Designing a minibinder against a DUF3301 protein

The target is a DUF3301 domain-containing protein from Gammaproteobacteria, possibly one domain of a longer chain. Its binding site combines a helical surface with neighboring strands and loops.

Target sequence: MNIMESIFLLALLGFGAWFWFDTQHSQEMAKSIAKEVCVQLHLQLLDDTIALVRVRLKRKKNGKLSLQRTYQFEFYDRGDKRLQGTIIMLGISLEMLELPGYMNRTISPV

Starting binder, 86 residues: QFFFFGFFFFFFFFFHRHEKVNKLKNKLKEIKKQAKNGGNGRKIFAAAKNVVDEIDDDDLADDEELLELAKQVQRLAVILILKEDN

Modelled complex:
Amino acid sequence: MNIMESIFLLALLGFGAWFWFDTQHSQEMAKSIAKEVCVQLHLQLLDDTIALVRVRLKRKKNGKLSLQRTYQFEFYDRGDKRLQGTIIMLGISLEMLELPGYMNRTISPV
Amino acid sequence: QFFFFGFFFFFFFFFHRHEKVNKLKNKLKEIKKQAKNGGNGRKIFAAAKNVVDEIDDDDLADDEELLELAKQVQRLAVILILKEDN
């Protein structure tokens, strides 16, 4: 392994570590919001079901690039039926929350 | 010589970062107060998102108190929007 290959591998490891930590912060924020929404709507969130299903690179209004992450989670309503919710995060900020199957509306800044 | 410059650069960097963290905490506390006073939910959500985006842009999410405030304010904004739609 030559020195150029070693530098490249170290860069990949550094990016991987950054991505993992950034994902943990984003997922923690998404889980917190999902839990609160379920509490307010008297739904039971299945805590171990939040999963990252999509990552996209998105340019913010200020020109900076950020990772847009889409999470899905499951919850029970009072009908004993598992329903799926969707949370879209831009970094650690909430972009969109939807509960298709429970309500026909979107929680977003506009 | 380089040792002194390294120490000054290191100290200045952390001092500036600390001041920015405090500024953002105060912004979130003000937005939290507005949310508790029953302001427009979507405006509060947008204001909170702007501050949280700045936290993310400057990589400040490692401050636990700041991150907790960001969680609280975003949760309150979502609750306000839910109440407005009911």

The binder meets the site with its second and third helices. All structures and binding outcomes here come from computation, and none has been measured. Each mutant is made from, and compared with, the best design so far, called the reference.

The first mutant combines K71E, I81V, L82I and N86Q, and predicted affinity rises. In helix 3, binder Lys71 forms a salt bridge with target Glu28, whereas Glu71 hydrogen-bonds to target Ser32. Binder Ile82 trades target Met103 for Leu41 while keeping Val37 and Ile107, and binder Val81 still touches Ile107. No single change can be credited, and all four enter the reference.

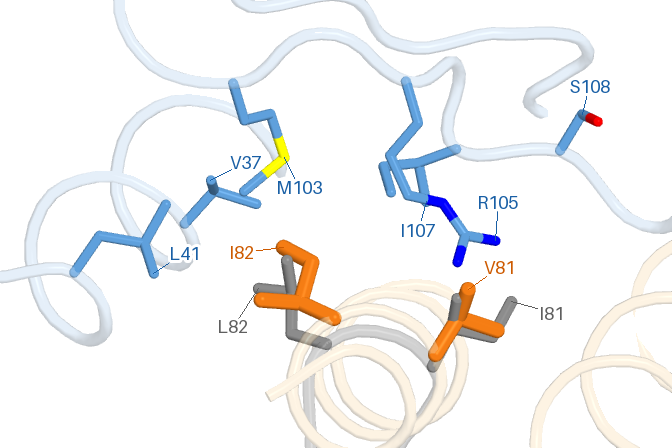
L82I and I81V near target Val37, Leu41 and Ile107, with old side chains gray, new ones orange and target residues blue. Each close-up shows one of several predicted models, with close polar atoms joined by dashes; the text follows the consensus of the predictions, so the two can differ.

With K49E, D57N, L67M and I79W, computed binding goes down sharply. In helix 2, binder Glu49 loses the lysine's hydrogen bond to target Ser93, and Asn57 gives up the aspartate's salt bridge to target Lys60 and hydrogen bond to Asn62. Binder Trp79 keeps target Gln40 but leaves Glu36 and Val37. Any of these losses may contribute.

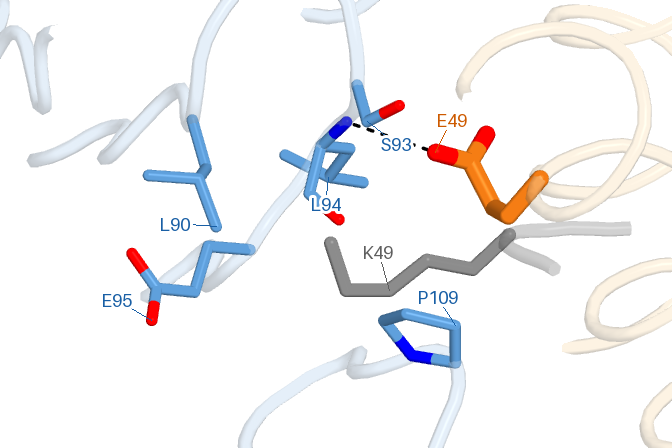
K49E beside target Ser93, Leu94 and Glu95.

The combination K49L, D53Y, D57S and V78E is predicted to be severely damaging. The calculation finds no reliable placement for this binder, so its contacts are unknown. The changes remove side chains that bond to target Ser93, Lys60 and Asn62 and put a charge beside hydrophobic Ile33 and Leu94, both plausible costs.

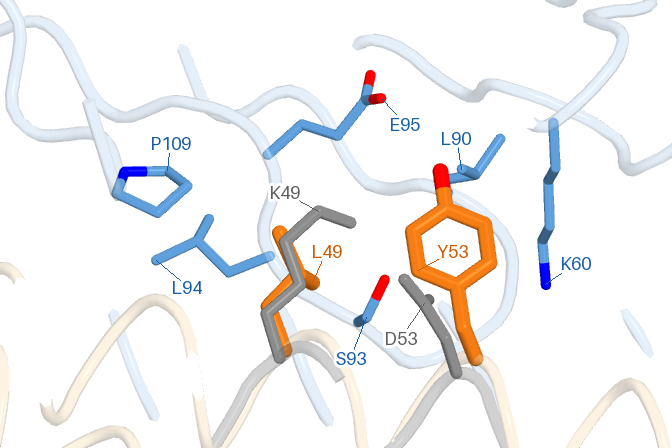
D53Y and K49L near target Lys60 and Ser93, with the mutant laid onto the reference pose.

R42Y with D56N is disfavored by the calculation. Binder Arg42 hydrogen-bonds to the backbone of target Ser108 and Val110, while Tyr42 engages Arg105 instead. Binder Asn56 exchanges a salt bridge with target Lys60 for backbone hydrogen bonds at Leu90 and Ile92. The new bonds apparently do not repay the old.

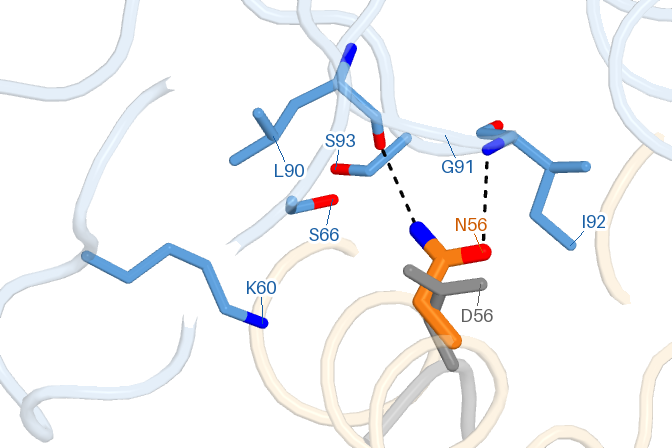
D56N among target Lys60, Leu90 and Ile92.

R75I and I82R together are predicted to be tolerated. Binder Ile75 cannot hydrogen-bond to target Ser32 but still rests on Ile33 and Glu36. Binder Arg82 leaves target Val37 and Ile107, lying along Leu41 and Met103 and bonding to the Tyr102 backbone. Gains and losses may cancel, and the reference stands.

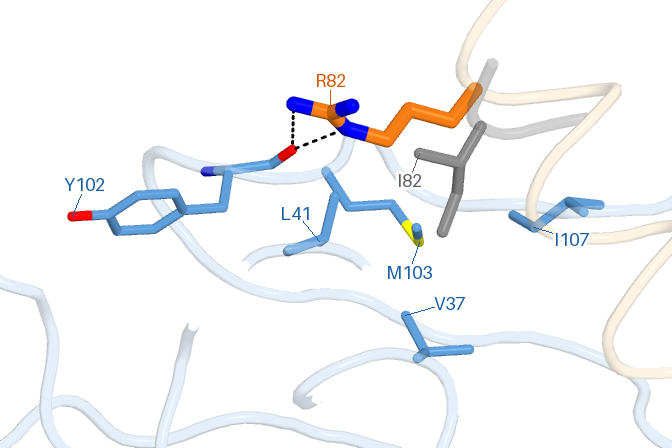
I82R near target Leu41, Tyr102 and Met103.

For I55V, D56T, R75E and K83E, predicted affinity stays about level. Binder Thr56 loses the bridge to target Lys60 but contacts Gly91 and the Ile92 backbone. Binder Glu75 retains the bond to target Ser32, despite sitting near the like charge of Glu36. Position 75 evidently need not be positive.

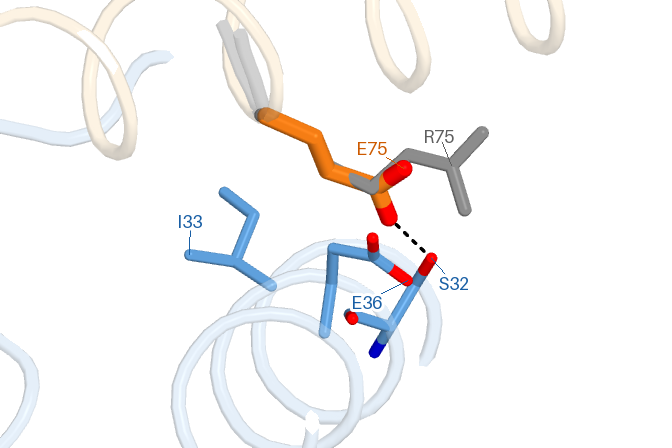
R75E against target Ser32, Ile33 and Glu36.

Pairing R42F with F45I makes computed binding go down. The ring of binder Phe45 spans target Leu94, Ile107, Ser108 and Pro109, but the smaller Ile45 reaches only Pro109. Binder Phe42 also lacks the arginine's bonds to the target backbone, so lost packing and lost hydrogen bonding cannot be separated.

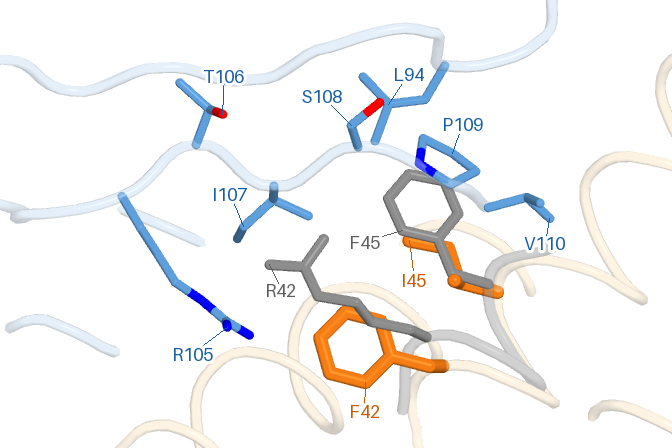
F45I and R42F near target Leu94, Arg105 and Pro109.

E71V with I82L is strongly disfavored by the calculation. Binder Val71 keeps target Met29 but has no polar group for Ser32. Binder Leu82, the starting residue, misses target Leu41, and nearby binder Asp85 loses its salt bridge to target Arg105. The fit at both ends of this stretch of helix 3 seems to suffer.

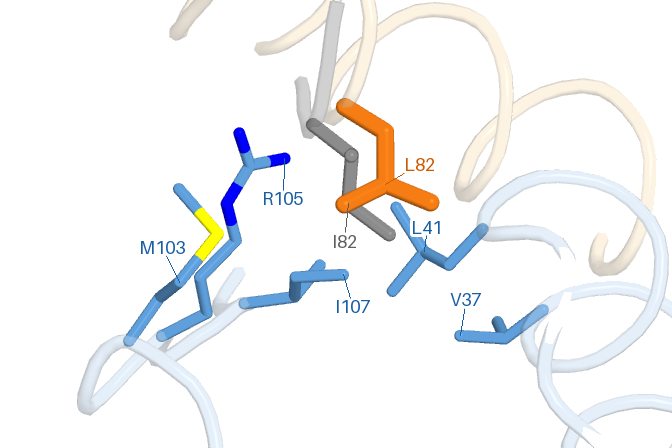
I82L beside target Val37, Leu41 and Ile107.

When K29Q, N37E, I44L and V81I are combined, predicted affinity falls. Binder positions 29, 37 and 44 make no lasting contact with the target, and position 81 touches target Ile107 either way. Binder Phe45 slips off Ile107, but the contacts do not clearly explain the result.

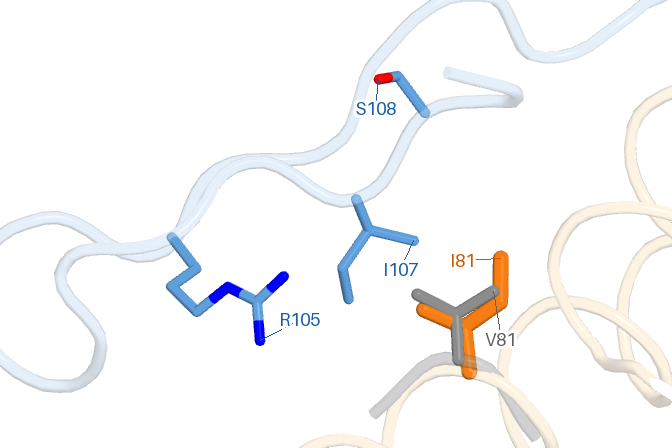
V81I next to target Ile107.

D56E, D57H, L67M and Q86M are predicted to be very damaging together. Binder Glu56 keeps the bridge to target Lys60, and the new methionines find target Ile92 and Tyr102. Binder His57, however, only grazes target Asn62 and Lys64, which Asp57 holds by hydrogen bonds. Added contacts elsewhere may not offset a loosened hold on this part of the target.

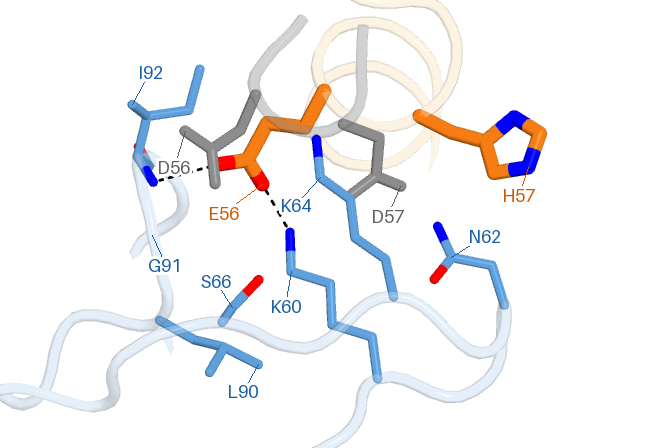
D56E and D57H near target Lys60, Asn62 and Lys64.

With D57Q and R75S, computed binding is essentially unchanged. Binder Gln57 loses the bridge to target Lys60 yet keeps the hydrogen bonds to Asn62 and the Lys64 backbone, which suggests that these matter more than the charge. Binder Ser75 touches only target Glu36, another sign that this position is permissive.

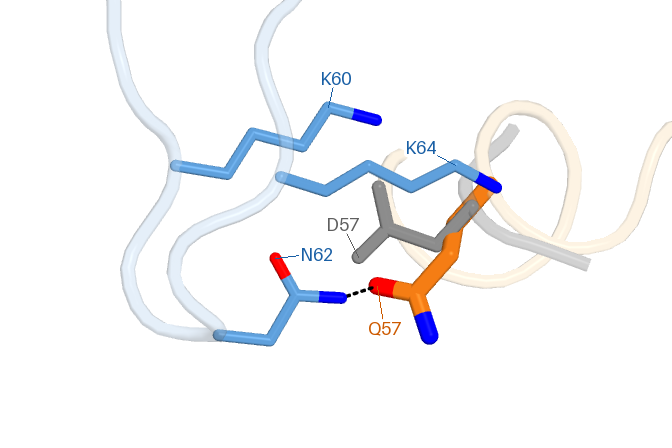
D57Q with target Lys60, Asn62 and Lys64.

The calculation disfavors D57M with L67N. Binder Met57 has no side-chain group suited to the aspartate's bonds and, in a shifted pose, lies against target Trp18, Phe21 and Asp22. Binder Asn67 merely brushes target Met29. The new hydrophobic contact seems a poor substitute for the polar ones.

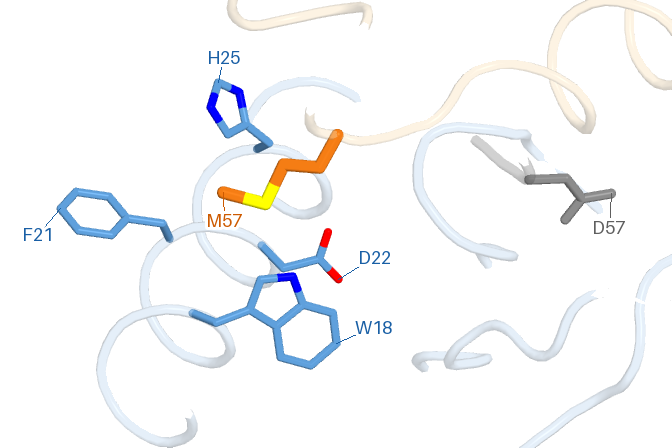
D57M near target Trp18, Phe21 and Asp22, with the old binder laid onto the new pose.

Predicted affinity falls steeply for F45M, E71Q, R75K and V81G. Binder Gln71 and Lys75 both preserve bonds to target Ser32. Binder Met45, though, retains only target Pro109, and Gly81 leaves Ile107 and may weaken its own helix. Thinner hydrophobic packing is a likely cause, although binder Asp57 also loses target Lys60 and Asn62.

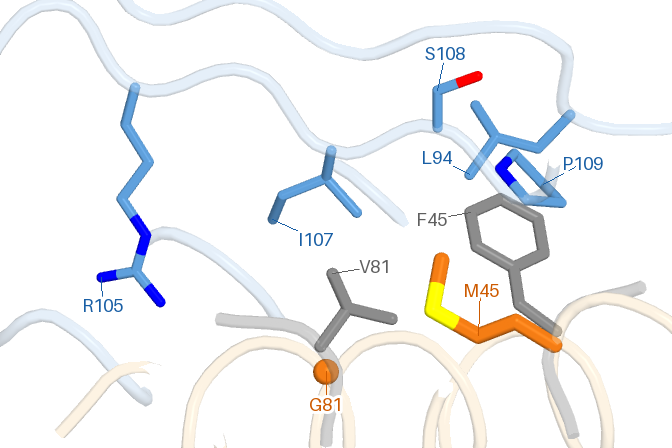
F45M and V81G near target Leu94, Ile107 and Pro109.

A46V with L67A is predicted to be highly damaging. Binder Val46 presses more closely on target Pro109, while Ala67, like the leucine, hardly reaches Met29. Away from both changes, binder Asp57 loses its bonds to target Lys60 and Asn62. Altered packing within the binder may shift its fit, but the local contacts do not show how.

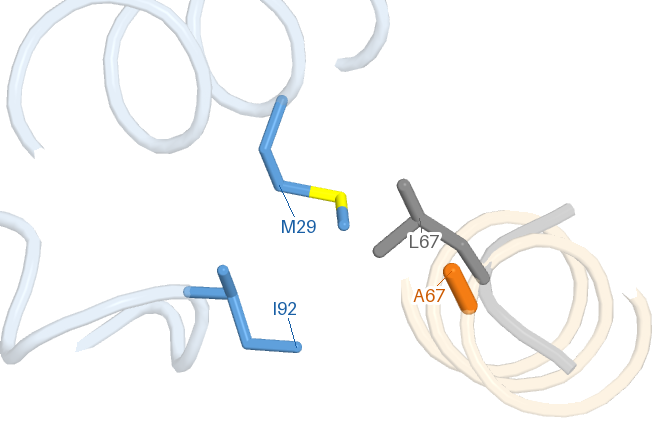
L67A near target Met29 and Ile92.

V52L with D62G is favored by the calculation. In helix 2, binder Leu52 covers target Ile92 and Ser93 as the valine does, and binder Ile55 now settles against Ile92 too. Gly62, in a binder loop, lightly touches target His25. A fuller hydrophobic surface or a more flexible loop could be responsible, and both changes join the reference.

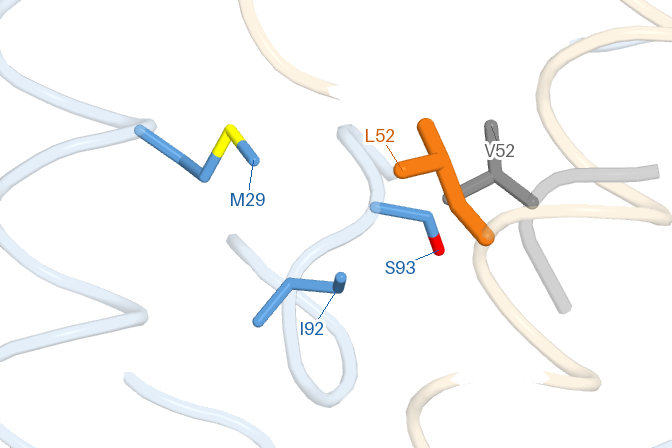
V52L beside target Met29, Ile92 and Ser93.

Computed binding goes down with F45H, D56Q, A61I and I82Y. Binder Gln56 replaces a like-charge encounter with target Asp22 by a hydrogen bond, and Ile61 adds contact with target Ile92. But binder His45 packs only on target Ile107, and Tyr82 leaves Val37 for Leu41 and Met103. These losses may outweigh the gains.

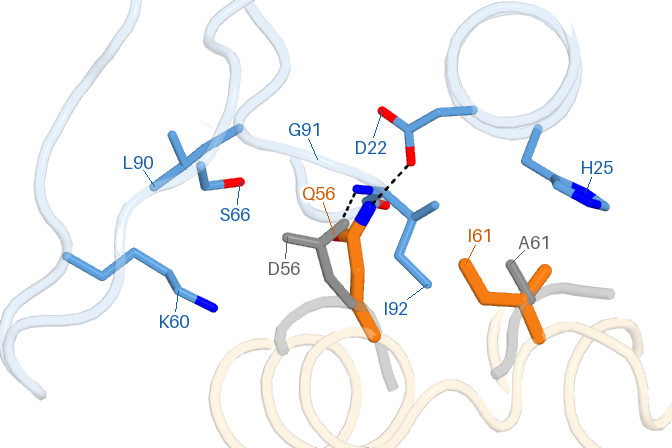
D56Q and A61I near target Asp22, His25 and Ile92.

D56H with L67F is predicted to be advantageous. Binder Asp56 bridges to target Lys60 but sits near the negative Asp22, whereas His56 hydrogen-bonds to Asp22 and lies against Gly91 and Ile92. Binder Phe67 extends the leucine's contact with target His25 and Met29 to Glu28. Relieved repulsion and broader packing may both help, though Gln56 makes similar contacts in a disfavored mutant. Both changes are kept.

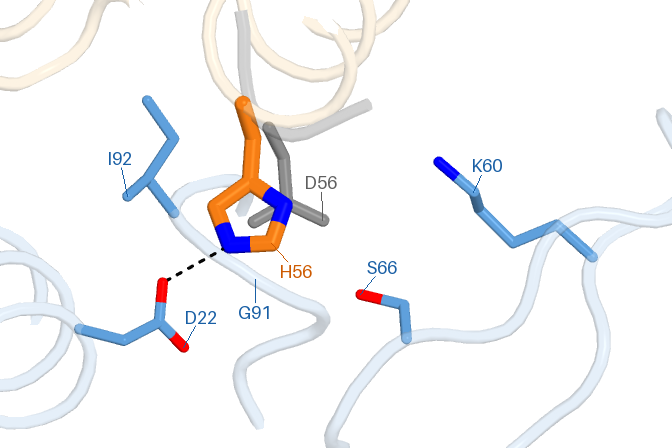
D56H among target Asp22, Gly91 and Ile92.

This mutant is the best design overall, carrying V52L, D56H, D62G, L67F, K71E, I81V, L82I and N86Q. Its predicted binding is far better than that of the start, and its interface is modelled with confidence.

Final binder: QFFFFGFFFFFFFFFHRHEKVNKLKNKLKEIKKQAKNGGNGRKIFAAAKNVLDEIHDDDLAGDEELFELAEQVQRLAVILVIKEDQ

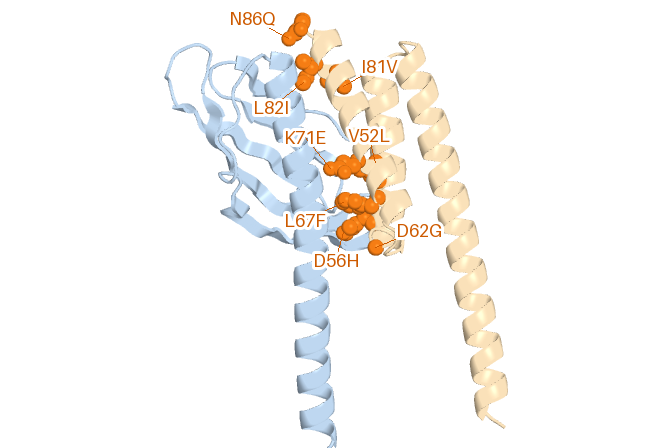
The final complex, with the target pale blue, the binder pale orange and side chains that differ from the start as orange spheres.

The predictions favor a hydrophobic center held by specific polar contacts, although no change is tested alone. On the binder, Phe45 covers target Leu94 and Ile107, Leu52 and Ile55 cover Ile92, and Phe67 lies on His25 and Met29. Binder Ile79 and Ile82 meet the target helix from Glu36 to Gln40, with arginine also tolerated at 82.

Among polar positions, the predictions favor binder Lys49 and Asp53 at target Ser93, His56 at Asp22, Glu71 at Ser32, and Gln74 at the backbone of Ile92 and Leu94. Binder position 57 appears to need a hydrogen bond to target Asn62, from aspartate or glutamine, while position 75 accepts varied side chains. The changes to avoid are those seen only in disfavored mutants: replacing binder Phe45 or Lys49, putting an aromatic ring at 42, shrinking position 67, or placing valine at 71 or glycine at 81.